# Fitting a minibinder to a halobacterial nucleotidyltransferase domain protein

How does a small protein grip a surface where acidic side chains lie beside tyrosine rings and a leucine? Covering nonpolar groups is usually favorable, but taking water from a carboxylate is costly unless a partner replaces it. This site on a nucleotidyltransferase domain protein from Halobacteria poses that problem to a 71-residue helical binder. All structures and outcomes here are computed, and real binding may differ.

Target sequence: MSRDERPETRLDDAVREQLERVLAEHPVSFAMLFGSAGRETLSDTSALDLAVEFESLRPTDDGYSQVYLELTAAVDDAVSRSVDVVDIHSMSPAFARAAFDHGVVLVGSDAQRERLERDLAGEASTVADAHERVAAAANRLREGQ

Starting binder: FSRRTIRLARKLLSKVLPPSDPHYQAIMRAVEEGDKEKVYDAMHDMEEAYRGSPRYPDVRAFARIIRRRLQ

Predicted complex (target, then binder):
């Protein structure tokens, strides 16, 4: 590996561009890859984990399911890898912490990322072993949907 | 159908119905068999069963997406 280069942060440029293109066609205000895409363990058999925020629609709102399912299908059409789309507002604080710790932003500004991390993941005052439990919970949530 | 199509159908359907639902099971059986007409029939049965239910918009959204994908 190159000096200073993180291997799994080099998501295939084509996949990144395809994701950014499809996300721009939907009412998405923020999007971030997380999980194995942010760790060194990314493999061809792993699904990409994509956290999203819709501009003005939240999981409890009328019409949410159609927007969410349309995005999920459009992403599947656009990229060759399996992508699990997770609404960032449906994450527990512990799960959001794990997602932000290694997240790669695809849509949105650094300021949005910082605000969302603070609002959704809470304070970073939790001890290191809480961090490991959050990672285990993230794996369980990914397997559960 | 491709393995990818089967995985997508399962992923989307799991967001709207539990795996124990008989419509979930009928749709996934038809998808795994690769029988397009059985998929349409099972989705139609699901939409009729859920008509008037709070879940109807969810199951209709699934069915609309799958119909478009299988065209």
């Amino acid at each position: 590996m190159s000096r200073d280069e993180r291997p799994e942060t080099r998501l295939d440029d084509a996949v990144r561009e395809q994701l950014e293109r499809v996300l721009a066609e939907h009412p998405v205000s923020f999007a971030m890859l997380f999980g194995s895409a942010g760790r060194e363990t990314l493999s061809d058999t792993s699904a990409l984990d994509l956290a999203v925020e819709f501009e003005s629609l939240r999981p409890t709102d009328d019409g949410y399911s159609q927007v969410y399912l349309e995005l999920t299908a459009a992403v599947d059409d656009a990229v060759s890898r399996s992508v699990d789309v997770v609404d960032i507002h449906s994450m527990s604080p512990a799960f959001a912490r794990a997602a932000f710790d290694h997240g790669v932003v695809l849509v949105g500004s650094d300021a949005q990322r910082e605000r969302l991390e603070r609002d959704l993941a809470g304070e970073a005052s939790t001890v290191a072993d809480a961090h490991e439990r959050v990672a285990a919970a993230a794996n369980r949530l990914r397997e559960g949907q | 159908f491709s393995r990818r199509t089967i995985r997508l159908a399962r992923k989307l359907l799991s967001k709207v119905l539990p795996p124990s639902d008989p419509h979930y099971q009928a749709i996934m059986r038809a998808v795994e068999e690769g029988d397009k007409e059985k998929v349409y029939d099972a989705m139609h049965d699901m939409e009729e069963a859920y008509r008037g239910s709070p879940r109807y918009p969810d199951v209709r959204a699934f069915a609309r997406i799958i119909r478009r994908r299988l065209q």

Each design is compared with its parent, the best design so far. Residues belong to the binder unless labelled as the target's.

## Helices 1 and 4 across the site

Problem: R4 forms a salt bridge with target D76 and hydrogen bonds to nearby target backbone, V16 grazes target L69, and I65 lies against target L69 and E70. Say we introduce R4Q, V16G and I65Q. Gain, loss, or no real change in binding?

Solution: A large predicted loss. No reliable pose emerges. Losing both a charge pair and a nonpolar contact could explain it.

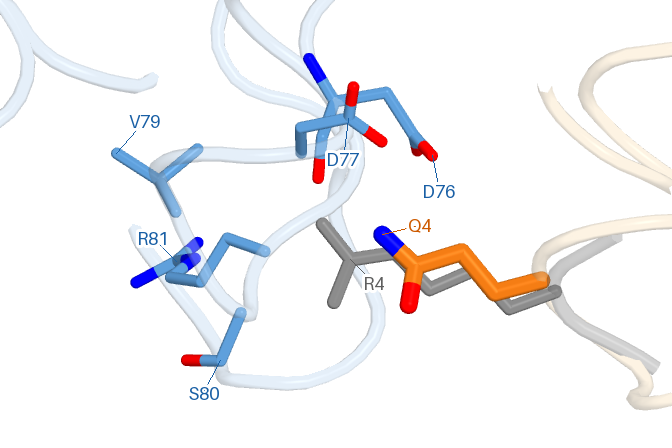
R4Q laid onto the parent's pose near target D76, V79 and S80, with the old side chain gray, the new one orange and target residues blue. In every panel, a dashed line is a polar contact in that particular model; the description keeps to bonds found in a majority of the models.

Problem: K11 pairs with target D84 and hydrogen bonds to the backbone of target V83, while K15 rests on target Y68 and L69. Before we order K11T with K15G, do they hurt binding?

Solution: Yes, predicted binding suffers badly. The binder's placement becomes uncertain, perhaps because neither replacement has lysine's reach or charge.

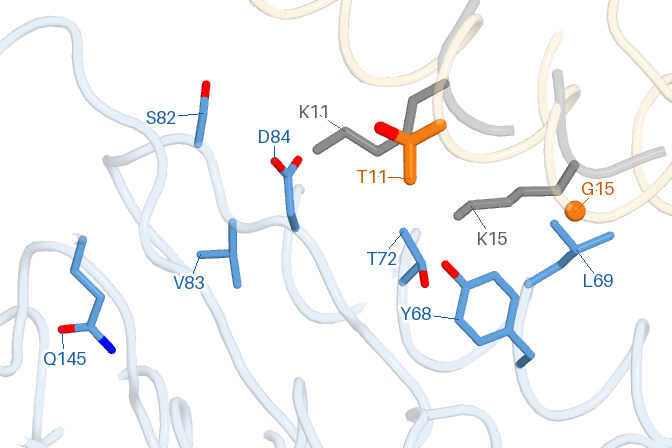
K11T and K15G near target Y68, L69, V83 and D84.

Problem: L8 touches target D76, A61 touches target Q66, and R68 pairs with target E70. What happens to binding with L8A, A61I and R68K?

Solution: It is expected to fall sharply. Without a trustworthy pose, the effects of shrinking one side chain, enlarging another and changing the cation remain unclear.

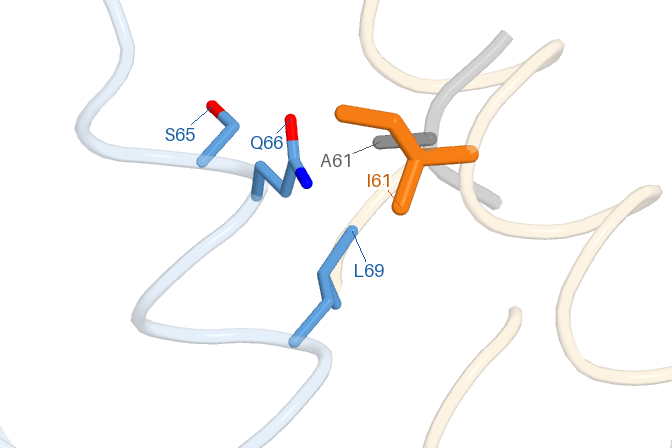
A61I near target S65, Q66 and L69.

Problem: Along helix 1, L8 meets target D76, L12 meets target L69 and T72, and K15 meets target Y68 and L69. Do L8I, L12Q and K15R improve or worsen binding?

Solution: They greatly worsen predicted binding, leaving no convincing complex. Putting polar glutamine against the target's leucine is one plausible cause.

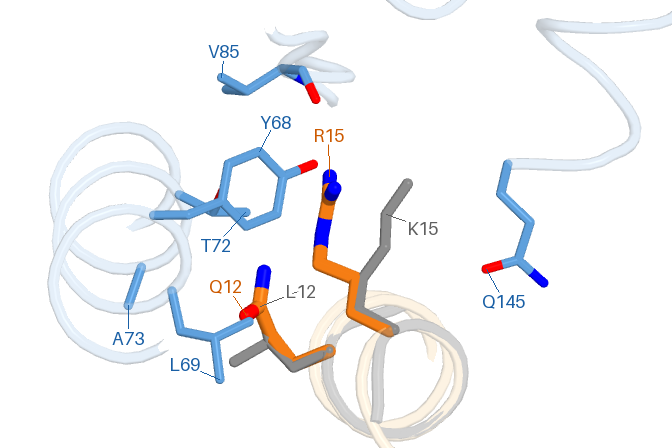
K15R and L12Q on the parent's pose, near target Y68, L69 and T72.

Problem: K15 covers target Y68 and L69, and A61 sits against target Q66. With K15L and A61R, would the binder hold on more firmly?

Solution: No, much less firmly in the prediction. L15 keeps the same neighbors, while R61 adds contact with target L69 and a salt bridge to target E70. However, I65 leaves target E70, D58 stops nestling against target S65, and R4 loses its bond to target S80. The bulky arginine may gain contacts at other residues' expense.

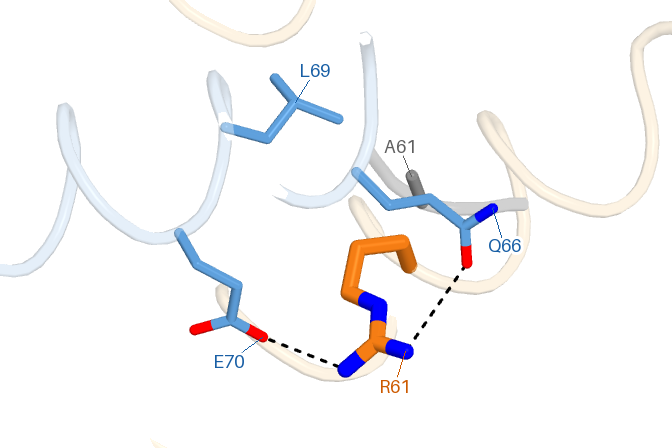
A61R near target Q66, L69 and E70.

## Around target L69 and Q66

Problem: L12 rests on target L69 and T72, and F62 brushes that same leucine. Say we build in L12K and F62W. Gain, loss, or no real change?

Solution: A large computed loss, with no dependable docking arrangement. A charge may be unwelcome at position 12, and tryptophan may crowd its surroundings.

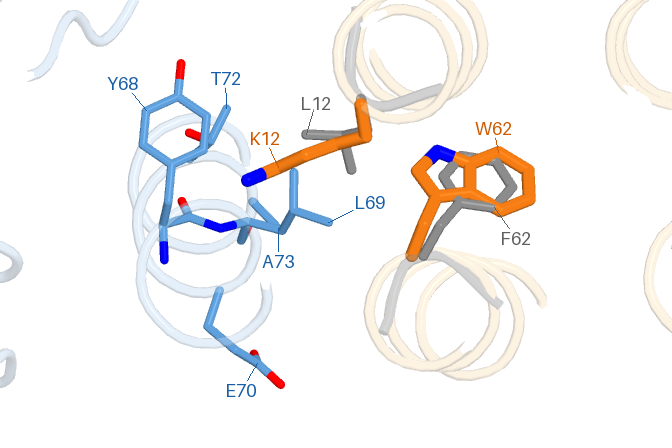
L12K and F62W on the parent's pose, near target L69 and T72.

Problem: L12 contacts target L69 and T72, while R64 skims target Q66. Before L12N and R64E go on the order sheet, do they hurt binding?

Solution: Yes, severely, according to the model, which cannot place the binder with confidence. Every polar replacement tried for L12 accompanies a steep decline, suggesting a nonpolar preference, though none is tested alone.

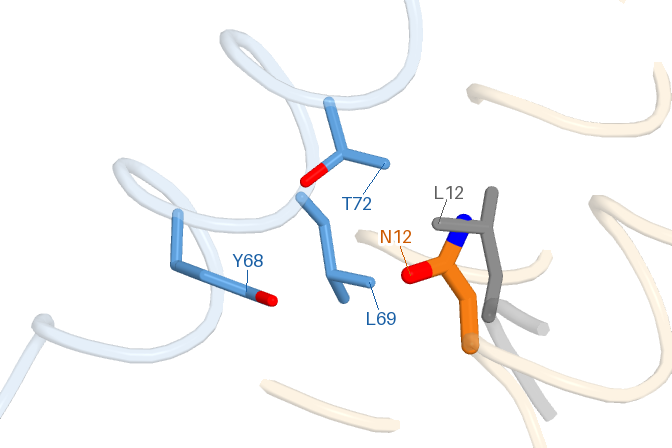
L12N near target Y68, L69 and T72.

Problem: S14 has no steady target partner, A61 meets target Q66, and I65 covers target L69 and E70. What happens with S14L, A61L and I65K?

Solution: Predicted binding drops steeply, and the pose is unresolved. Extra bulk at position 61 or charge at position 65 may spoil the fit of helix 4.

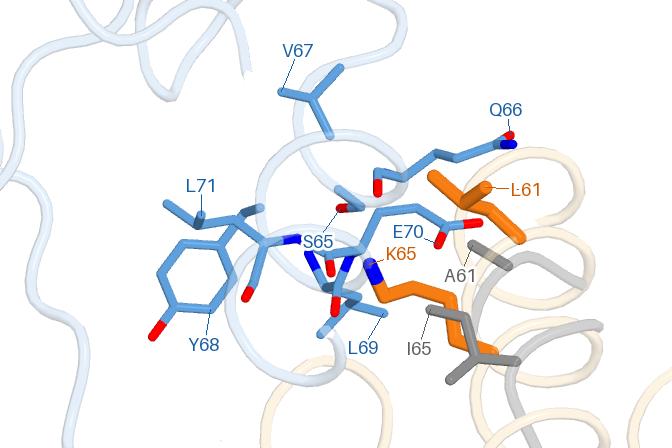
I65K and A61L on the parent's pose, near target Q66, L69 and E70.

Problem: D58 hydrogen bonds to target S65, A61 touches target Q66, and F62 grazes target L69. Do D58G, A61N and F62L improve or worsen binding?

Solution: They worsen computed binding greatly. No clear pose remains. Glycine and asparagine both favor helices poorly, so helix 4 may be less stable.

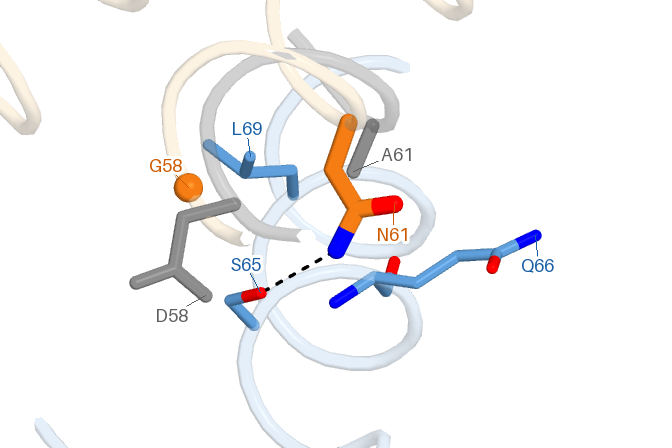
A61N and D58G near target S65, Q66 and L69.

## The rim and beyond

Problem: S14 makes no lasting target contact, and R64 only just reaches target Q66. With S14N and R64S, would the binder hold on more firmly?

Solution: Yes, the predicted hold is firmer, and this design becomes the parent. Neither new residue gains a partner. Elsewhere, L8 reaches target A73, K15 hydrogen bonds to target Y68, and A61 meets target S65, while the salt bridges from K11 to target D84 and from R69 to target D76 disappear. The binder may be settling differently.

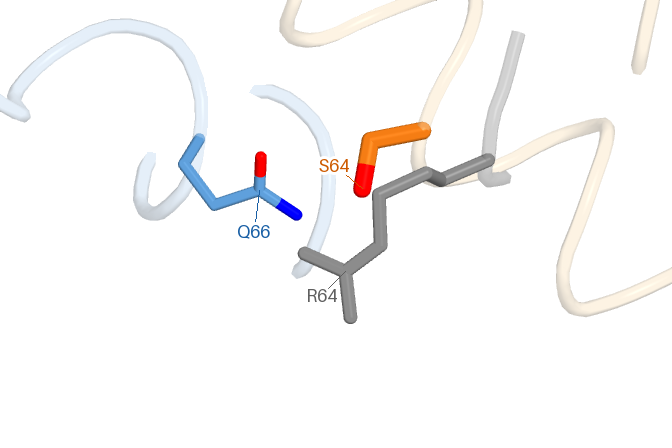
R64S beside target Q66.

Problem: L8 now lies against target A73 and D76, and S64 brushes target Q66. Say we add L8F and S64D. Gain, loss, or no real change?

Solution: A predicted loss. F8 keeps the same partners, but L12 loses contact with target L69. The ring may nudge helix 1 outward, or the acidic target may repel the aspartate.

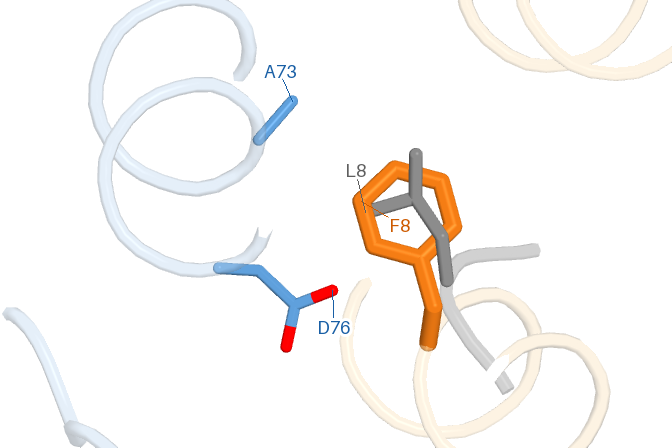
L8F near target A73 and D76.

Problem: Neither F1, in the terminal loop, nor V39, in helix 3, touches the target steadily. Before we order F1M with V39A, do they hurt binding?

Solution: No, they help in the prediction, and both carry forward. Neither new residue engages the target, so the contacts do not explain the gain.

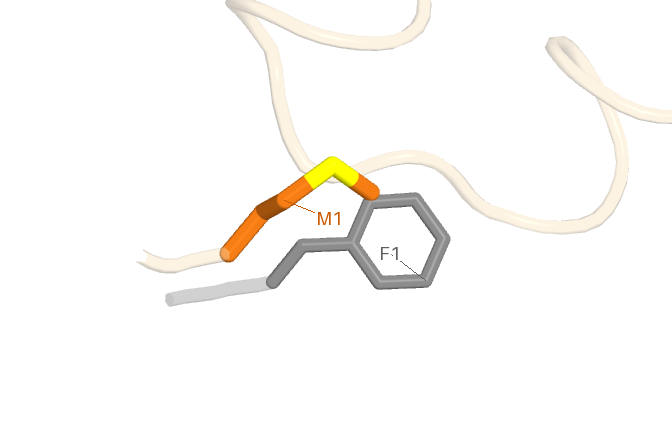
F1M, with no target residue close enough to draw.

## The target's tyrosines and aspartates

Problem: In this parent, K11 touches target T72, pairs with target D76 and bonds to the backbone of target V83. K15 lies along target Y68 and L69, pairs with target D84, and hydrogen bonds to target Y68 and the backbone of target V85. What happens with K11V and K15Y?

Solution: Binding is expected to fall a long way. V11 merely grazes target D84, and Y15 rests on target Y64 and Y68. Aromatic contact apparently cannot replace the lysines' salt bridges and hydrogen bonds.

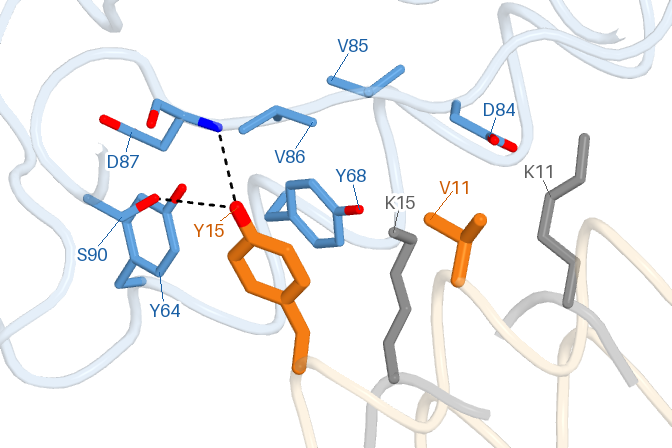
K15Y and K11V near target Y64, Y68, D84 and V85.

Problem: R4 now only brushes target D76, D58 hydrogen bonds to target S65, and R60 has no steady target partner. Do R4A, D58M and R60P improve or worsen binding?

Solution: They improve predicted binding, and all three enter the parent. M58 nestles against target Y64, S65, Y68 and L69, while A4 and P60 make no lasting contact. Flexible, nonpolar methionine plausibly suits this largely hydrophobic patch, although its contribution is not isolated.

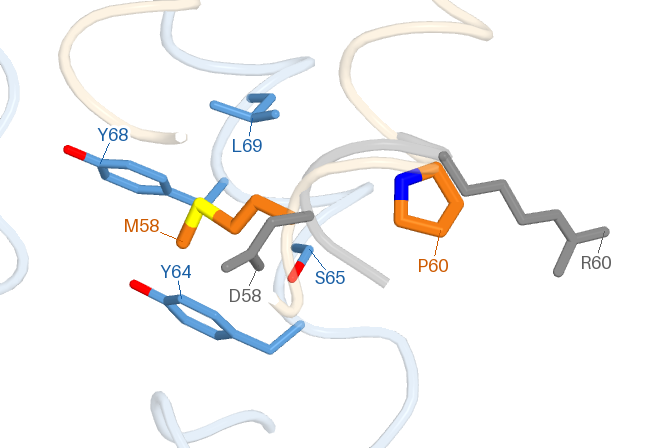
D58M and R60P near target Y64, S65, Y68 and L69.

Problem: R7 in helix 1 forms a salt bridge with target D76, and R69 in helix 4 forms one with target D77. With R7N and R69H, would the binder hold on more firmly?

Solution: No, the modelled hold is far weaker. Neither replacement keeps steady contact, probably because shorter, largely neutral side chains cannot pair with these aspartates.

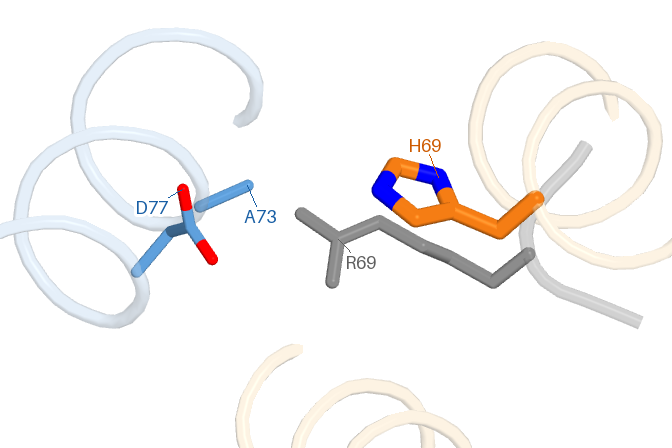
R69H near target A73 and D77.

## Helix 4 and its neighbors

Problem: M58 covers target Y64, S65, Y68 and L69, and A61 meets target S65 and Q66. Say we introduce M58L and A61G. Gain, loss, or no real change?

Solution: A computed loss. L58 keeps methionine's partners, G61 trades alanine's contacts for a backbone hydrogen bond to target S65, and K11 leaves target T72. Alanine's methyl group may aid both fit and helix stability.

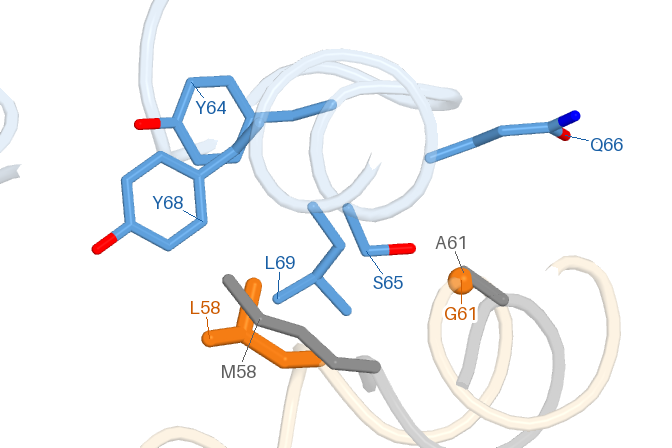
M58L and A61G near target Y64, S65, Q66 and Y68.

Problem: M58 spans target Y64, S65, Y68 and L69, A61 touches target S65 and Q66, and I65 meets target L69 and E70. Before we order M58F, A61G and I65V, do they hurt binding?

Solution: Yes, predicted binding suffers. F58 misses target L69, G61 again bonds to target S65, and V65 keeps isoleucine's partners. S64 gains a hydrogen bond to target Q66, but K11 loses target T72 and K15 loses target V85. Glycine is again a suspect, though never tested alone.

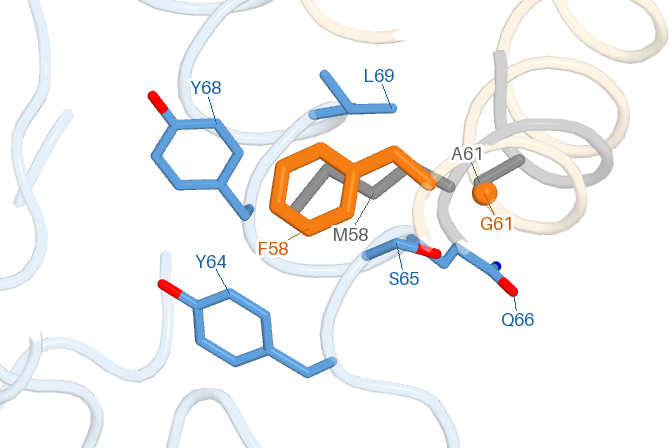
M58F and A61G near target Y64, S65, Y68 and L69.

Problem: K15 engages target Y68, L69, D84 and V85, F62 skims target L69, and R68 pairs with target E70. What happens with K15E, F62M and R68N?

Solution: Binding is expected to go down. E15 retains target Y68 and L69 but loses target D84 and V85, M62 remains marginal, and N68 has no steady partner. K11 switches from target D76 to target D84, and L12 regains target L69. These adjustments probably cannot offset the lost charge pairs.

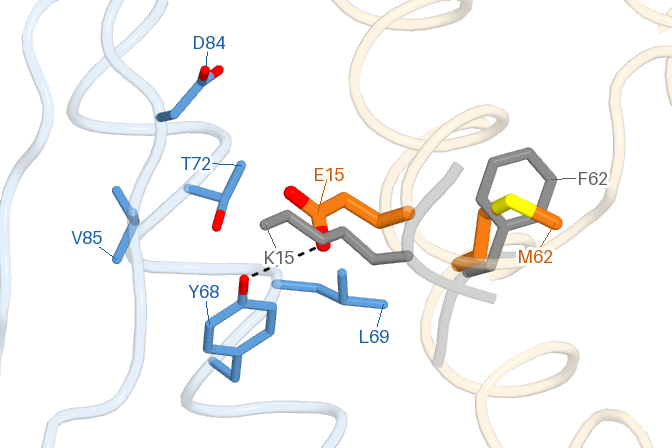
K15E and F62M near target Y68, L69, D84 and V85.

## The whole interface

The best design carries F1M, R4A, S14N, V39A, D58M, R60P and R64S. It is predicted to bind far better than the starting binder, with a confidently modelled interface.

Final binder: MSRATIRLARKLLNKVLPPSDPHYQAIMRAVEEGDKEKAYDAMHDMEEAYRGSPRYPMVPAFASIIRRRLQ

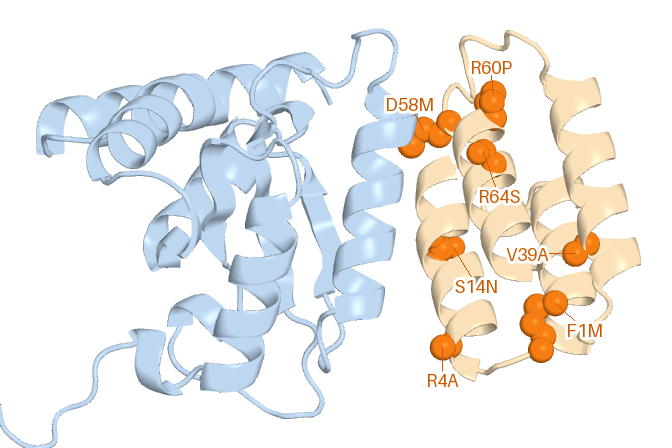
The final complex, with the target pale blue, the binder pale orange and side chains that differ from the start as orange spheres.

The predictions favor long, positive side chains facing the target's acids: R7 and K11 at target D76, K15 at target D84, R68 at target E70, and R69 at target D77. The lysines also bond to the backbone of a target strand.

Among these charges, they favor nonpolar contacts: L8 against target A73, L12 against target T72, I65 against target L69, and flexible M58 across target Y64 and Y68. Small A61 suits the space by target S65 and Q66.

They disfavor polar residues at binder positions 12 and 65, either glycine or bulk at 61, and removal of the cations that form salt bridges. Because every design combines swaps, each of these preferences remains an inference.